Substitutions in an antibody Fv against a DUF3859 domain-containing protein

The target is a DUF3859 domain-containing protein from Hyphomicrobiales.

Target sequence: MRVRRIARTGAALALITMAGPAVAGPRAEIVDFGVVAGRLVDSPPDAGQRALEPVRAMQKLRYIERSDRIEARLCRNFGITVKLLPTPPFRMPDRVEVRVLHPELTRPDGRQSAETRFPSYVIDGLSHIGFTFEHDWEMAPGAWTMIVSLRGDEIARKDFTVTLAPPGAPNSDCGVG

Starting Fv, numbered sequentially along each chain: VH: QVQLQESGPGLVKPSETLSLTCTVSGFSSTSDLDHWVRQAPGKGLEWLGVIDAVGSTAYNTPFTSRLTISVDTSKNQFSLKLSSVTAADTAVYYCARSKKTPFHHWGQGTLVTVSS VL: EIVLTQSPDFQSVTPKEKVTITCRASQSKVASFHWYQQKPDQSPKLLIKHASKLVSGIPSRFSGSGSGTDFTLTINSLEAEDAATYYCQQALISYSTFGQGTKLEIK

A model of the two together, with the target as the first chain:
């Protein structure tokens, strides 16, 4: 009898924590993540961008694979969608700030960064944050983290593991017009 | 300081499997990539393949049917197996490490002779 | 497949001469280029990364240049210790090739 009380309560409730606590503050919830399909479109330059390449937006996006393990393939797109939660008395923001932390990337011209920063628009309380492997030098295996912030405070975070693609995978014609 | 050291038999009979291990000492991260490169006597460098920290691999096309690269992170080792060897596989075999594409660290190399 | 062709295959040179080694790639646009030195009975050593960036500890007489399909390694005042075979490398994350090598000897 007493043995049942000890083993049951601790183990069962620990498994429920797999659903996880809310993000570090009740201001955002990750509602989808993984491999994304859609149409890349040009985006106007923004003073808040810190990126080795021009930042693009994605139209008609959809998640085609829910995974935090991402094979590094040319033109592969991956990311998260966050839902902003109501925060009275503040109005819904028009955008959030994004940091994508990644292994150090080196352009052919030698410029380097371990971080890509850009704003992301909020539409109907949702914001999509993604990264597209448009060049081989962006396809760095290792830890990639997407961090969403509002007014300097982190409101969501998602970790990914990027891996080598299998040999002989077809190249996508990403970026050829 | 990262150091790499190849180990394994120096003589392999034709049709058998060549098997080598590279032991890595020093700092490693999940963004490190580990490679095998070989050099036949008097010839140039030939890249064989690469493995990442989670065991995903890519192989040079001529070797895809014969080559297996694997990693044992608990021992800080990665390995090469090349099946069905012939005299053409006689070479010095190097392990090497890159963070992305430059191979910053190389082992000293080990000669493997394929002879009956 | 990306093929790298180095020129010359072999050169016998006098100390203090300027030496130029070229490497031509069969394709361009997606690869990084690196240069290595291999002395007799030694492992290759990285000299130049990303076409033109000198690696820490490598003498300043070595330099690299080029883009696209044409790359050059220059030794501006050859020293006796530079007798070695030099390799160019094109490198993608999951694929790499080396040039056939250029052997330098000192007269």
């Amino acid at each position: 009898m007493r043995v049942r009380r000890i083993a049951r309560t601790g183990a069962a409730l620990a498994l429920i924590t797999m659903a996880g606590p809310a993000v570090a503050g009740p201001r955002a919830e990750i509602v989808d993540f993984g491999v994304v399909a859609g149409r890349l479109v040009d985006s106007p330059p923004d003073a808040g961008q810190r990126a080795l390449e021009p930042v693009r937006a994605m139209q008609k996006l959809r998640y085609i694979e829910r995974s935090d393990r991402i094979e590094a393939r040319l033109c592969r797109n991956f990311g998260i969608t966050v839902k902003l939660l109501p925060t009275p008395p503040f109005r819904m923001p028009d955008r959030v700030e994004v940091r994508v932390l990644h292994p150090e990337l080196t352009r052919p011209d030698g410029r380097q960064s371990a971080e890509t920063r850009f704003p992301s628009y909020v539409i109907d309380g949702l914001s999509h944050i993604g990264f597209t492997f448009e060049h081989d030098w962006e396809m760095a295996p290792g830890a990639w983290t997407m961090i969403v912030s509002l007014r300097g405070d982190e409101i969501a975070r998602k970790d990914f593991t990027v891996t080598l693609a299998p040999p002989g995978a077809p190249n996508s014609d990403c970026g050829v017009g | 300081q990262v150091q790499l050291q190849e180990s394994g038999p120096g003589l392999v009979k034709p049709s058998e499997t060549l098997s080598l291990t590279c032991t890595v000492s020093g700092f490693s991260s999940t963004s490190d990539l580990d490679h095998w490169v070989r050099q036949a006597p008097g010839k140039g460098l030939e890249w064989l393949g690469v493995i990442d920290a989670v065991g995903s691999t890519a192989y040079n096309t001529p070797f895809t049917s014969r080559l297996t690269i694997s990693v044992d992170t608990s021992k800080n080792q990665f390995s090469l197996k090349l099946s069905s060897v012939t005299a053409a596989d006689t070479a010095v075999y190097y392990c090497a490490r890159s963070k992305k594409t430059p191979f910053h660290h190389w082992g000293q190399g080990t000669l493997v002779t394929v002879s009956s | 497949e990306i093929v790298l062709t180095q020129s010359p295959d072999f050169q016998s040179v006098t100390p203090k001469e300027k030496v130029t080694i070229t490497c031509r790639a069969s394709q361009s646009k997606v690869a990084s280029f690196h240069w290595y030195q291999q002395k007799p009975d030694q492992s290759p050593k990285l000299l130049i990364k990303h076409a033109s960036k000198l690696v820490s500890g490598i003498p300043s007489r070595f330099s690299g240049s080029g883009s696209g399909t044409d790359f050059t390694l220059t030794i501006n005042s050859l020293e006796a210790e530079d007798a070695a075979t030099y390799y160019c490398q094109q490198a993608l994350i999951s694929y790499s090739t080396f040039g056939q090598g250029t052997k330098l000897e000192i007269k």

All structures and effects described here are predicted by a structural model, and none has been verified by experiment.

(1) The first candidate carries light V30D in CDR-L1. The starting Fv cannot be placed reliably on the target, so the valine has no assignable contacts. The modelled interface improves greatly, and this candidate becomes the parent sequence. The aspartate hydrogen-bonds to target H135 and lies against both H135 and W137, suggesting that its carboxylate supplies a polar anchor that valine cannot.

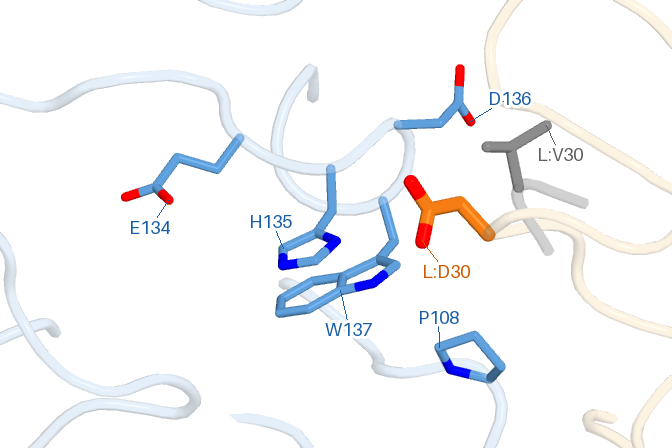
Light V30D near target H135, D136 and W137, with the old side chain gray, the new one orange and target residues blue. Here and below, any dashes link polar atoms that lie close in one sampled model; a bond that most other predictions lack is treated as absent in the text.

(2) Heavy D52Y replaces a CDR-H2 aspartate that rests against target L164 and hydrogen-bonds to its backbone. Predicted binding is reduced, and the parent sequence is kept. The tyrosine touches target L164, A165 and P166 but lacks the hydrogen bond. The Fv shifts, gaining some contacts while heavy S31, L33 and V50 part from target P103, P141 and L164, respectively. The ring probably fits poorly in a site suited to a short hydrogen-bond acceptor.

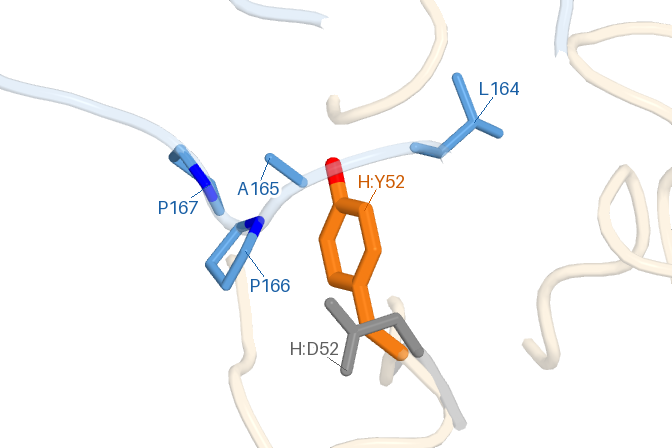
Heavy D52Y beside target L164 to P167, with the parent Fv overlaid on the candidate's pose.

(3) Heavy T30V + light I93P alters CDR-H1 and CDR-L3. The threonine only grazes target P141, G142 and A143, whereas the isoleucine contacts target D136 and P141 and hydrogen-bonds to D136 through its own backbone. The pair is predicted to be strongly deleterious and is discarded. No reliable binding orientation remains. Proline lacks an amide hydrogen and constrains the backbone, which could disrupt the bond to D136, although the two effects cannot be separated.

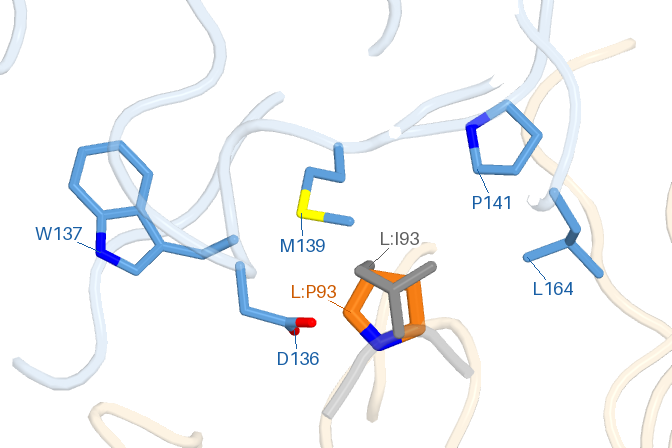
Light I93P overlaid on the parent's pose, near target D136, M139 and P141.

(4) Both substitutions in heavy D52N + T57I lie in CDR-H2, where the aspartate bonds to the backbone of target L164 and the threonine skims target L164 to P167. The modelled interface deteriorates sharply, so the parent sequence stands. The Fv can no longer be placed with confidence. Loss of the carboxylate, the larger nonpolar side chain at heavy 57, or both may be responsible.

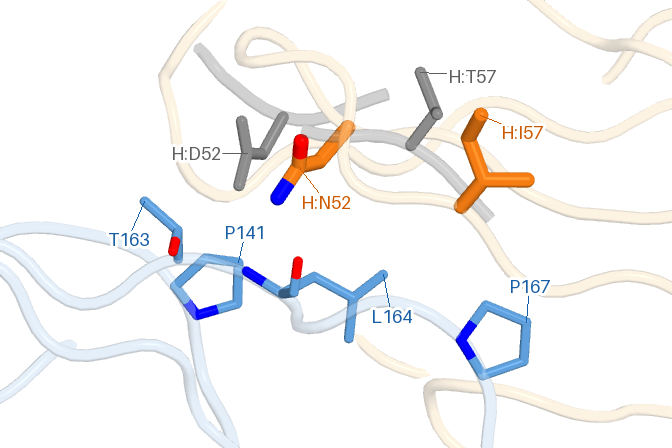
Heavy D52N + T57I with target P141, T163, L164 and P167.

(5) Heavy T57A + light H50Y changes the same peripheral threonine and a CDR-L2 histidine that sits against target T106 and G110. Predicted binding is improved, and both substitutions enter the parent sequence. The alanine remains marginal, near target A165 to P167, and the tyrosine keeps the histidine's partners. The larger ring may cover that surface better, but the contacts neither explain the gain nor assign it to one substitution.

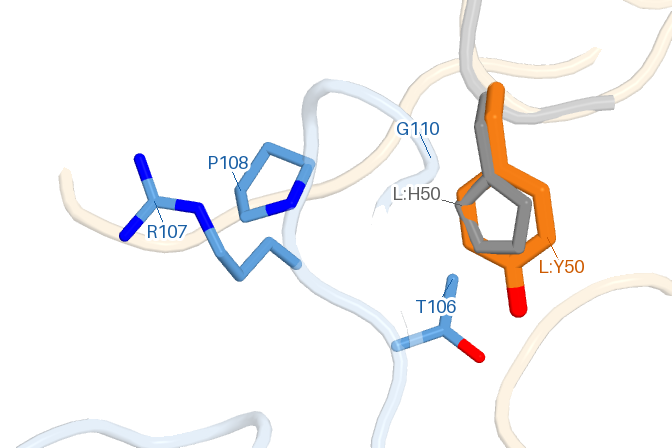
Light H50Y with target T106, R107, P108 and G110.

(6) Heavy T30S removes a methyl group from the CDR-H1 threonine at the fringe of target P141 to A143. The substitution is predicted to be neutral and is not adopted. Serine makes the same faint contacts, while light Y50 additionally reaches target P108. The methyl group appears to contribute little.

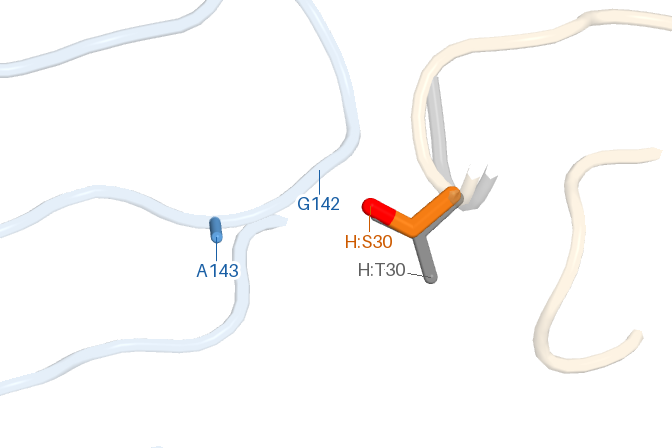
Heavy T30S near target G142 and A143.

(7) Heavy T30L puts a larger, nonpolar side chain in place of that threonine, which brushes target P141 to A143. Predicted binding is essentially unchanged, and the parent sequence keeps threonine. Leucine makes only glancing contact with target P141 and G142. The position seems too peripheral for these differences in size and polarity to matter.

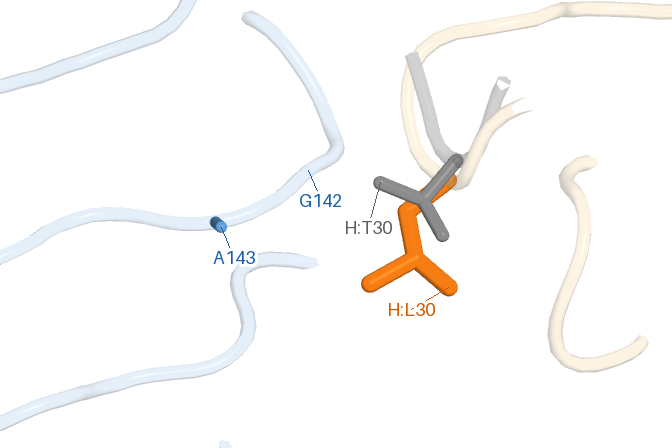
Heavy T30L near target G142 and A143.

(8) Light K53H + I93N affects CDR-L2 and CDR-L3. The lysine touches target G110 and hydrogen-bonds to its backbone; the isoleucine, besides its backbone bond to target D136, lies against D136, M139 and P141. Predicted binding is greatly reduced, and neither substitution is kept. The histidine loses the bond and scarcely reaches target D109 and G110. The asparagine keeps the backbone bond and adds another to D136 but gives up the nonpolar contacts. Heavy K100 also leaves target T106, and light D30 loses a bond to the D136 backbone. The added hydrogen bond apparently cannot offset these combined losses.

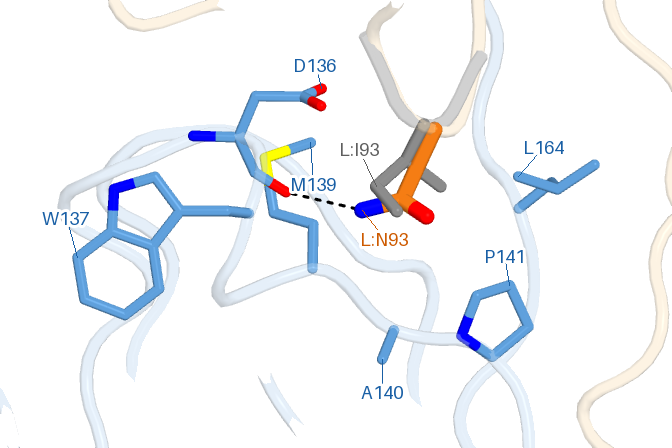
Light I93N with target D136, W137, M139 and P141.

(9) Light L92N exchanges a CDR-L3 leucine in contact with target D136 for a polar residue of similar size. The change is predicted to be strongly deleterious, and leucine stays. Asparagine still touches D136, so the contacts do not account for the result. One possibility is that the amide sheds water on binding without gaining a hydrogen bond in return.

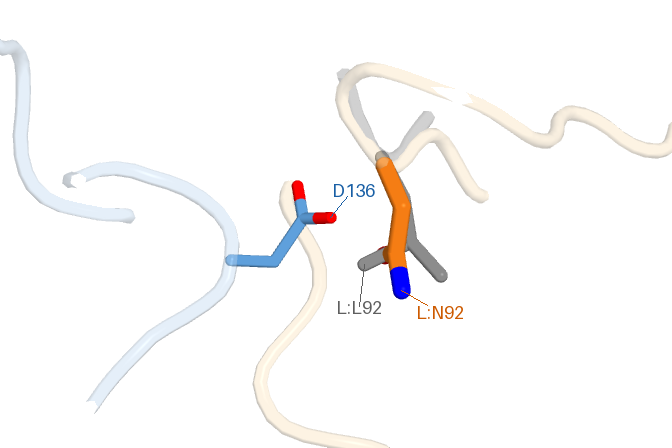
Light L92N beside target D136.

(10) Heavy V54T introduces a hydroxyl at a CDR-H2 position that leans on target T163. The modelled interface is about as good as before, and the parent sequence is retained. Threonine preserves the contact, probably because it shares valine's branched shape.

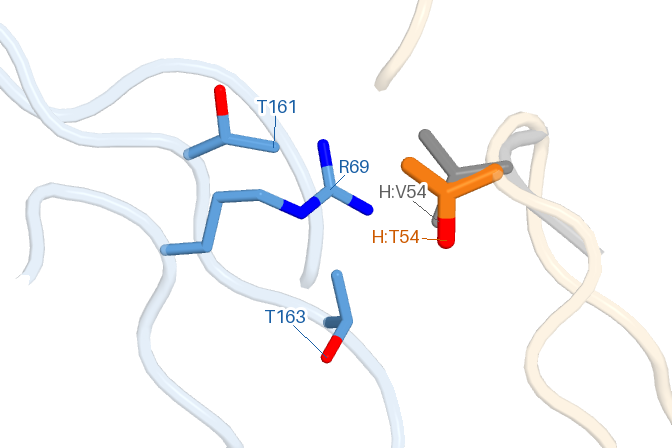
Heavy V54T with target R69, T161 and T163.

(11) Heavy V50F + D52W places two aromatic residues in CDR-H2. The valine contacts target L164, while the aspartate contacts target P141 and L164 and bonds to the L164 backbone. The modelled interface deteriorates, and the pair is dropped. Both rings touch L164, and the tryptophan also meets target P141 and T163, but the hydrogen bond is gone. Despite new contacts elsewhere, heavy S31, L33 and V54 separate from target P103, P141 and T163, respectively, suggesting that the added bulk displaces neighboring residues.

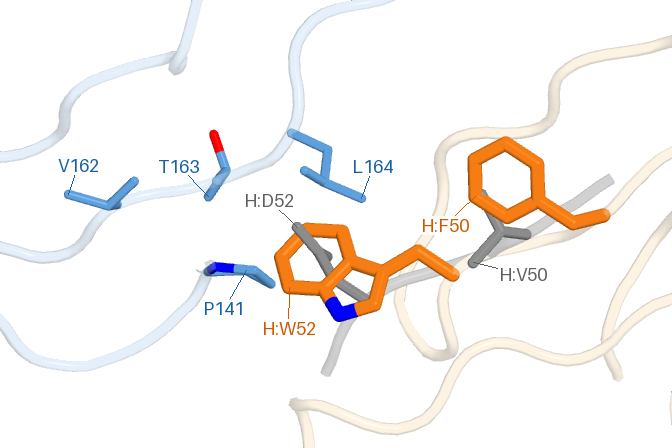
Heavy V50F + D52W with target P141, V162, T163 and L164.

(12) Heavy A58T + light D30Y replaces a CDR-H2 alanine with no consistent target partner and the CDR-L1 aspartate, which touches target H135 and W137 and hydrogen-bonds to H135 and the D136 backbone. Predicted binding is reduced, leaving the parent sequence in place. The threonine reaches target A165 and P166, while the tyrosine trades all the aspartate's interactions for contact with target N171. Losing the polar anchor plausibly outweighs the new contacts, though the threonine's part is not isolated.

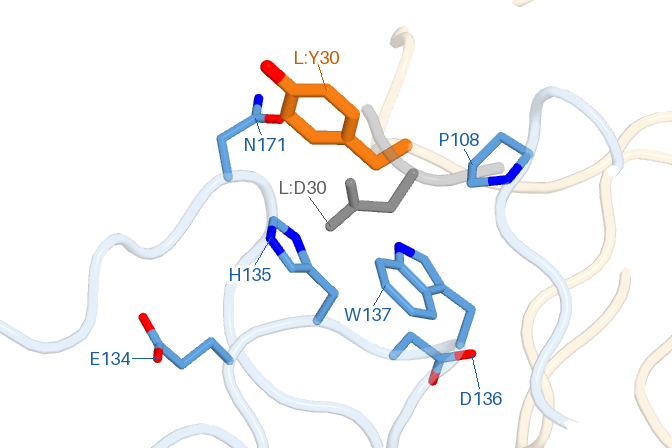
Light D30Y with target H135, D136, W137 and N171.

(13) Heavy V50L lengthens the CDR-H2 side chain that rests on target L164. The modelled interface deteriorates severely, and valine is retained. Although larger, leucine hardly touches L164, which now contacts light I93. Its different branching may spoil a close fit around this target residue.

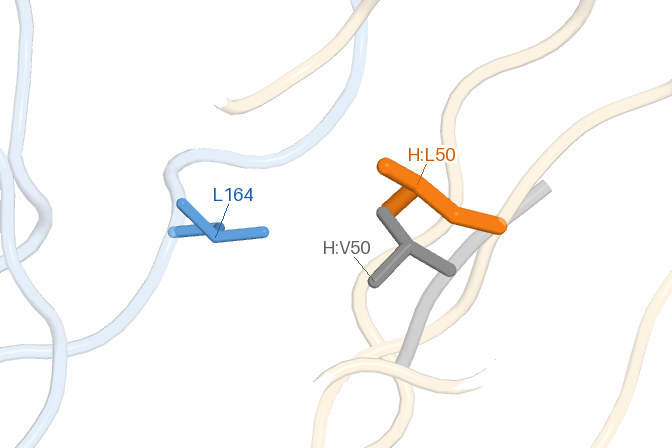
Heavy V50L beside target L164.

(14) Heavy V50K replaces the same valine, adjoining target L164, with a long, charged residue. The substitution is predicted to be deleterious and is set aside. Lysine maintains contact with L164, and light S94 gains hydrogen bonds to target D136. Taken with the leucine and phenylalanine candidates, this suggests that the site prefers a compact side chain, although the penalty does not simply follow size.

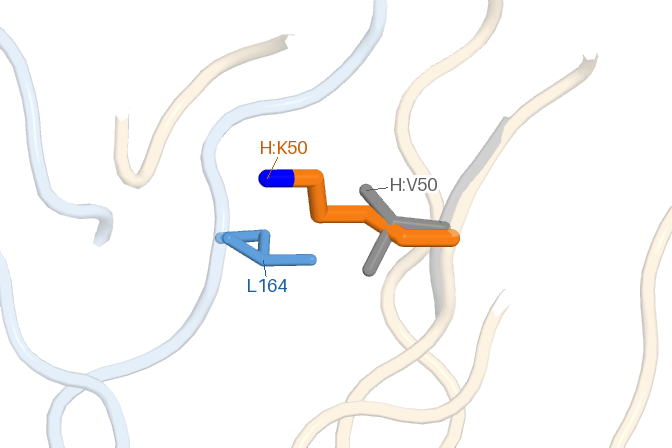
Heavy V50K beside target L164.

(15) Light I93W enlarges the CDR-L3 residue that lies against target D136, M139 and P141 and bonds to D136 through its backbone. Predicted binding is reduced, so isoleucine remains. Tryptophan keeps those interactions, adds contact with target W137 and A140, and hydrogen-bonds to the W137 backbone. However, light D30 no longer lies against target H135 or bonds to the D136 backbone, and heavy K100 loosens from target T106. The large ring seems to gain its contacts at the expense of others.

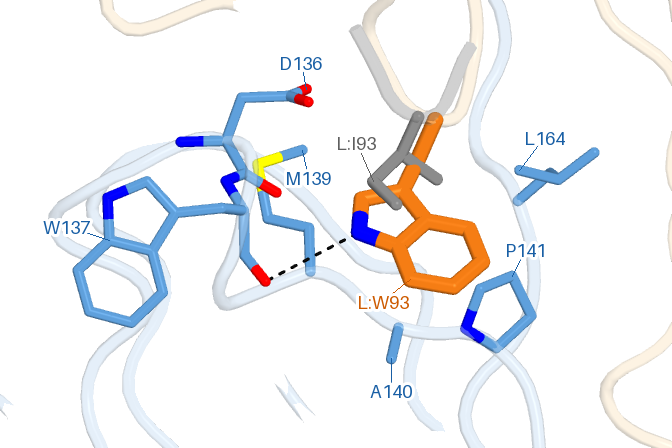
Light I93W with target D136, W137, M139, A140 and P141.

(16) Heavy K100N shortens a CDR-H3 lysine that lies along target E104 and T106, forming a salt bridge with the former and a hydrogen bond with the latter. The substitution is predicted to be beneficial and joins the parent sequence. Asparagine retains only the bond to T106. Light Y50 gains contact with target P108, while light K53 loses its bond to target G110. The contacts do not readily explain the gain; a shorter, neutral side chain may cost less to immobilize and remove from water.

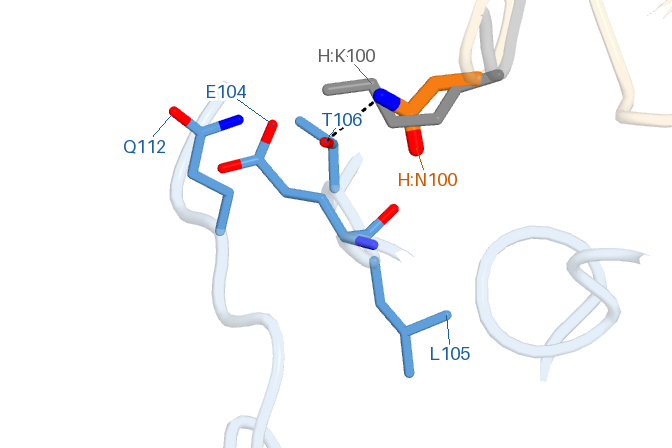
Heavy K100N with target E104, L105, T106 and Q112.

(17) Heavy D52T + light I93H changes the CDR-H2 aspartate, which touches target P141 and L164 and bonds to the L164 backbone, and the CDR-L3 isoleucine, which now touches target D136 and M139 and bonds to D136. The modelled interface deteriorates, and neither substitution is carried forward. Threonine stays against P141 and L164, and histidine meets target W137 and M139 to P141, but both hydrogen bonds disappear. Heavy S56 takes over the L164 bond, while heavy L33 and V50 leave L164 and heavy V54 leaves target T163. Either substitution could drive this apparently poorer arrangement.

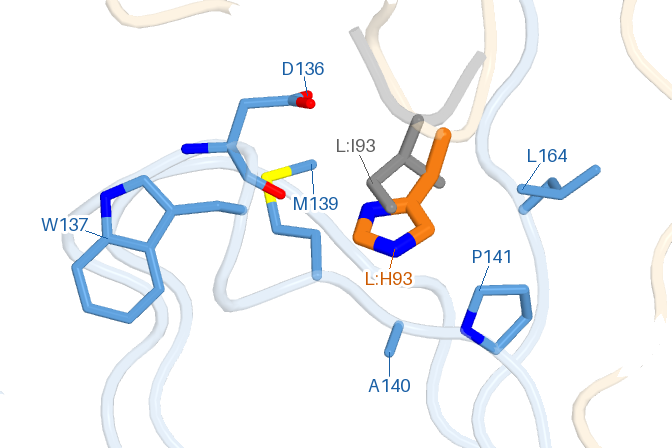
Light I93H with target D136, W137, M139, A140 and P141.

The best candidate overall carries heavy T57A + K100N and light V30D + H50Y. Its predicted binding is greatly improved over that of the starting Fv, and its interface is modelled with confidence.

Final Fv: VH: QVQLQESGPGLVKPSETLSLTCTVSGFSSTSDLDHWVRQAPGKGLEWLGVIDAVGSAAYNTPFTSRLTISVDTSKNQFSLKLSSVTAADTAVYYCARSKNTPFHHWGQGTLVTVSS VL: EIVLTQSPDFQSVTPKEKVTITCRASQSKDASFHWYQQKPDQSPKLLIKYASKLVSGIPSRFSGSGSGTDFTLTINSLEAEDAATYYCQQALISYSTFGQGTKLEIK

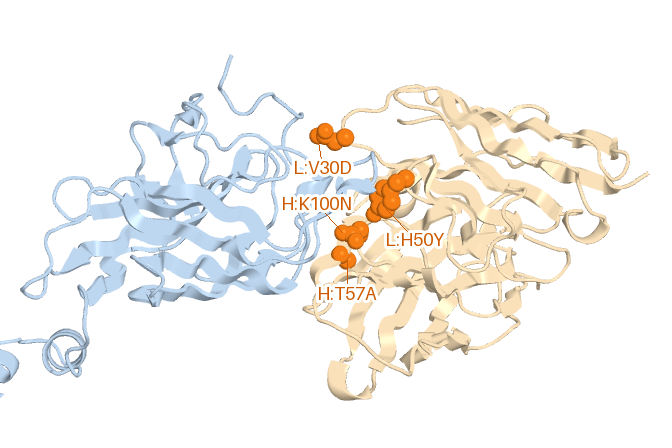
The final complex, with the target pale blue, the Fv pale orange and side chains that differ from the start as orange spheres.

Around target H135 to M139, the predictions favor a short hydrogen-bond acceptor, aspartate, at light 30, supported by aliphatic side chains at light 92 and 93 and a backbone bond from light 93 to target D136. Around target P141 and L164, they favor a compact valine at heavy 50 and an aspartate at heavy 52 that bonds to the target backbone, flanked by heavy L33 and S56. Target T106 to G110 is best matched by a neutral asparagine at heavy 100 and by tyrosine at light 50, although the tyrosine is introduced only together with heavy T57A. Heavy 30 tolerates serine or leucine, and heavy 54 tolerates threonine.

The predictions disfavor enlarging heavy 50, aromatic bulk at heavy 52 or light 93, and asparagine at light 92. Proline and polar residues at light 93 also fare poorly, though only paired substitutions test them. On this target, additional contacts generally fail to improve predicted binding when they disturb the existing interactions with H135, D136 or L164.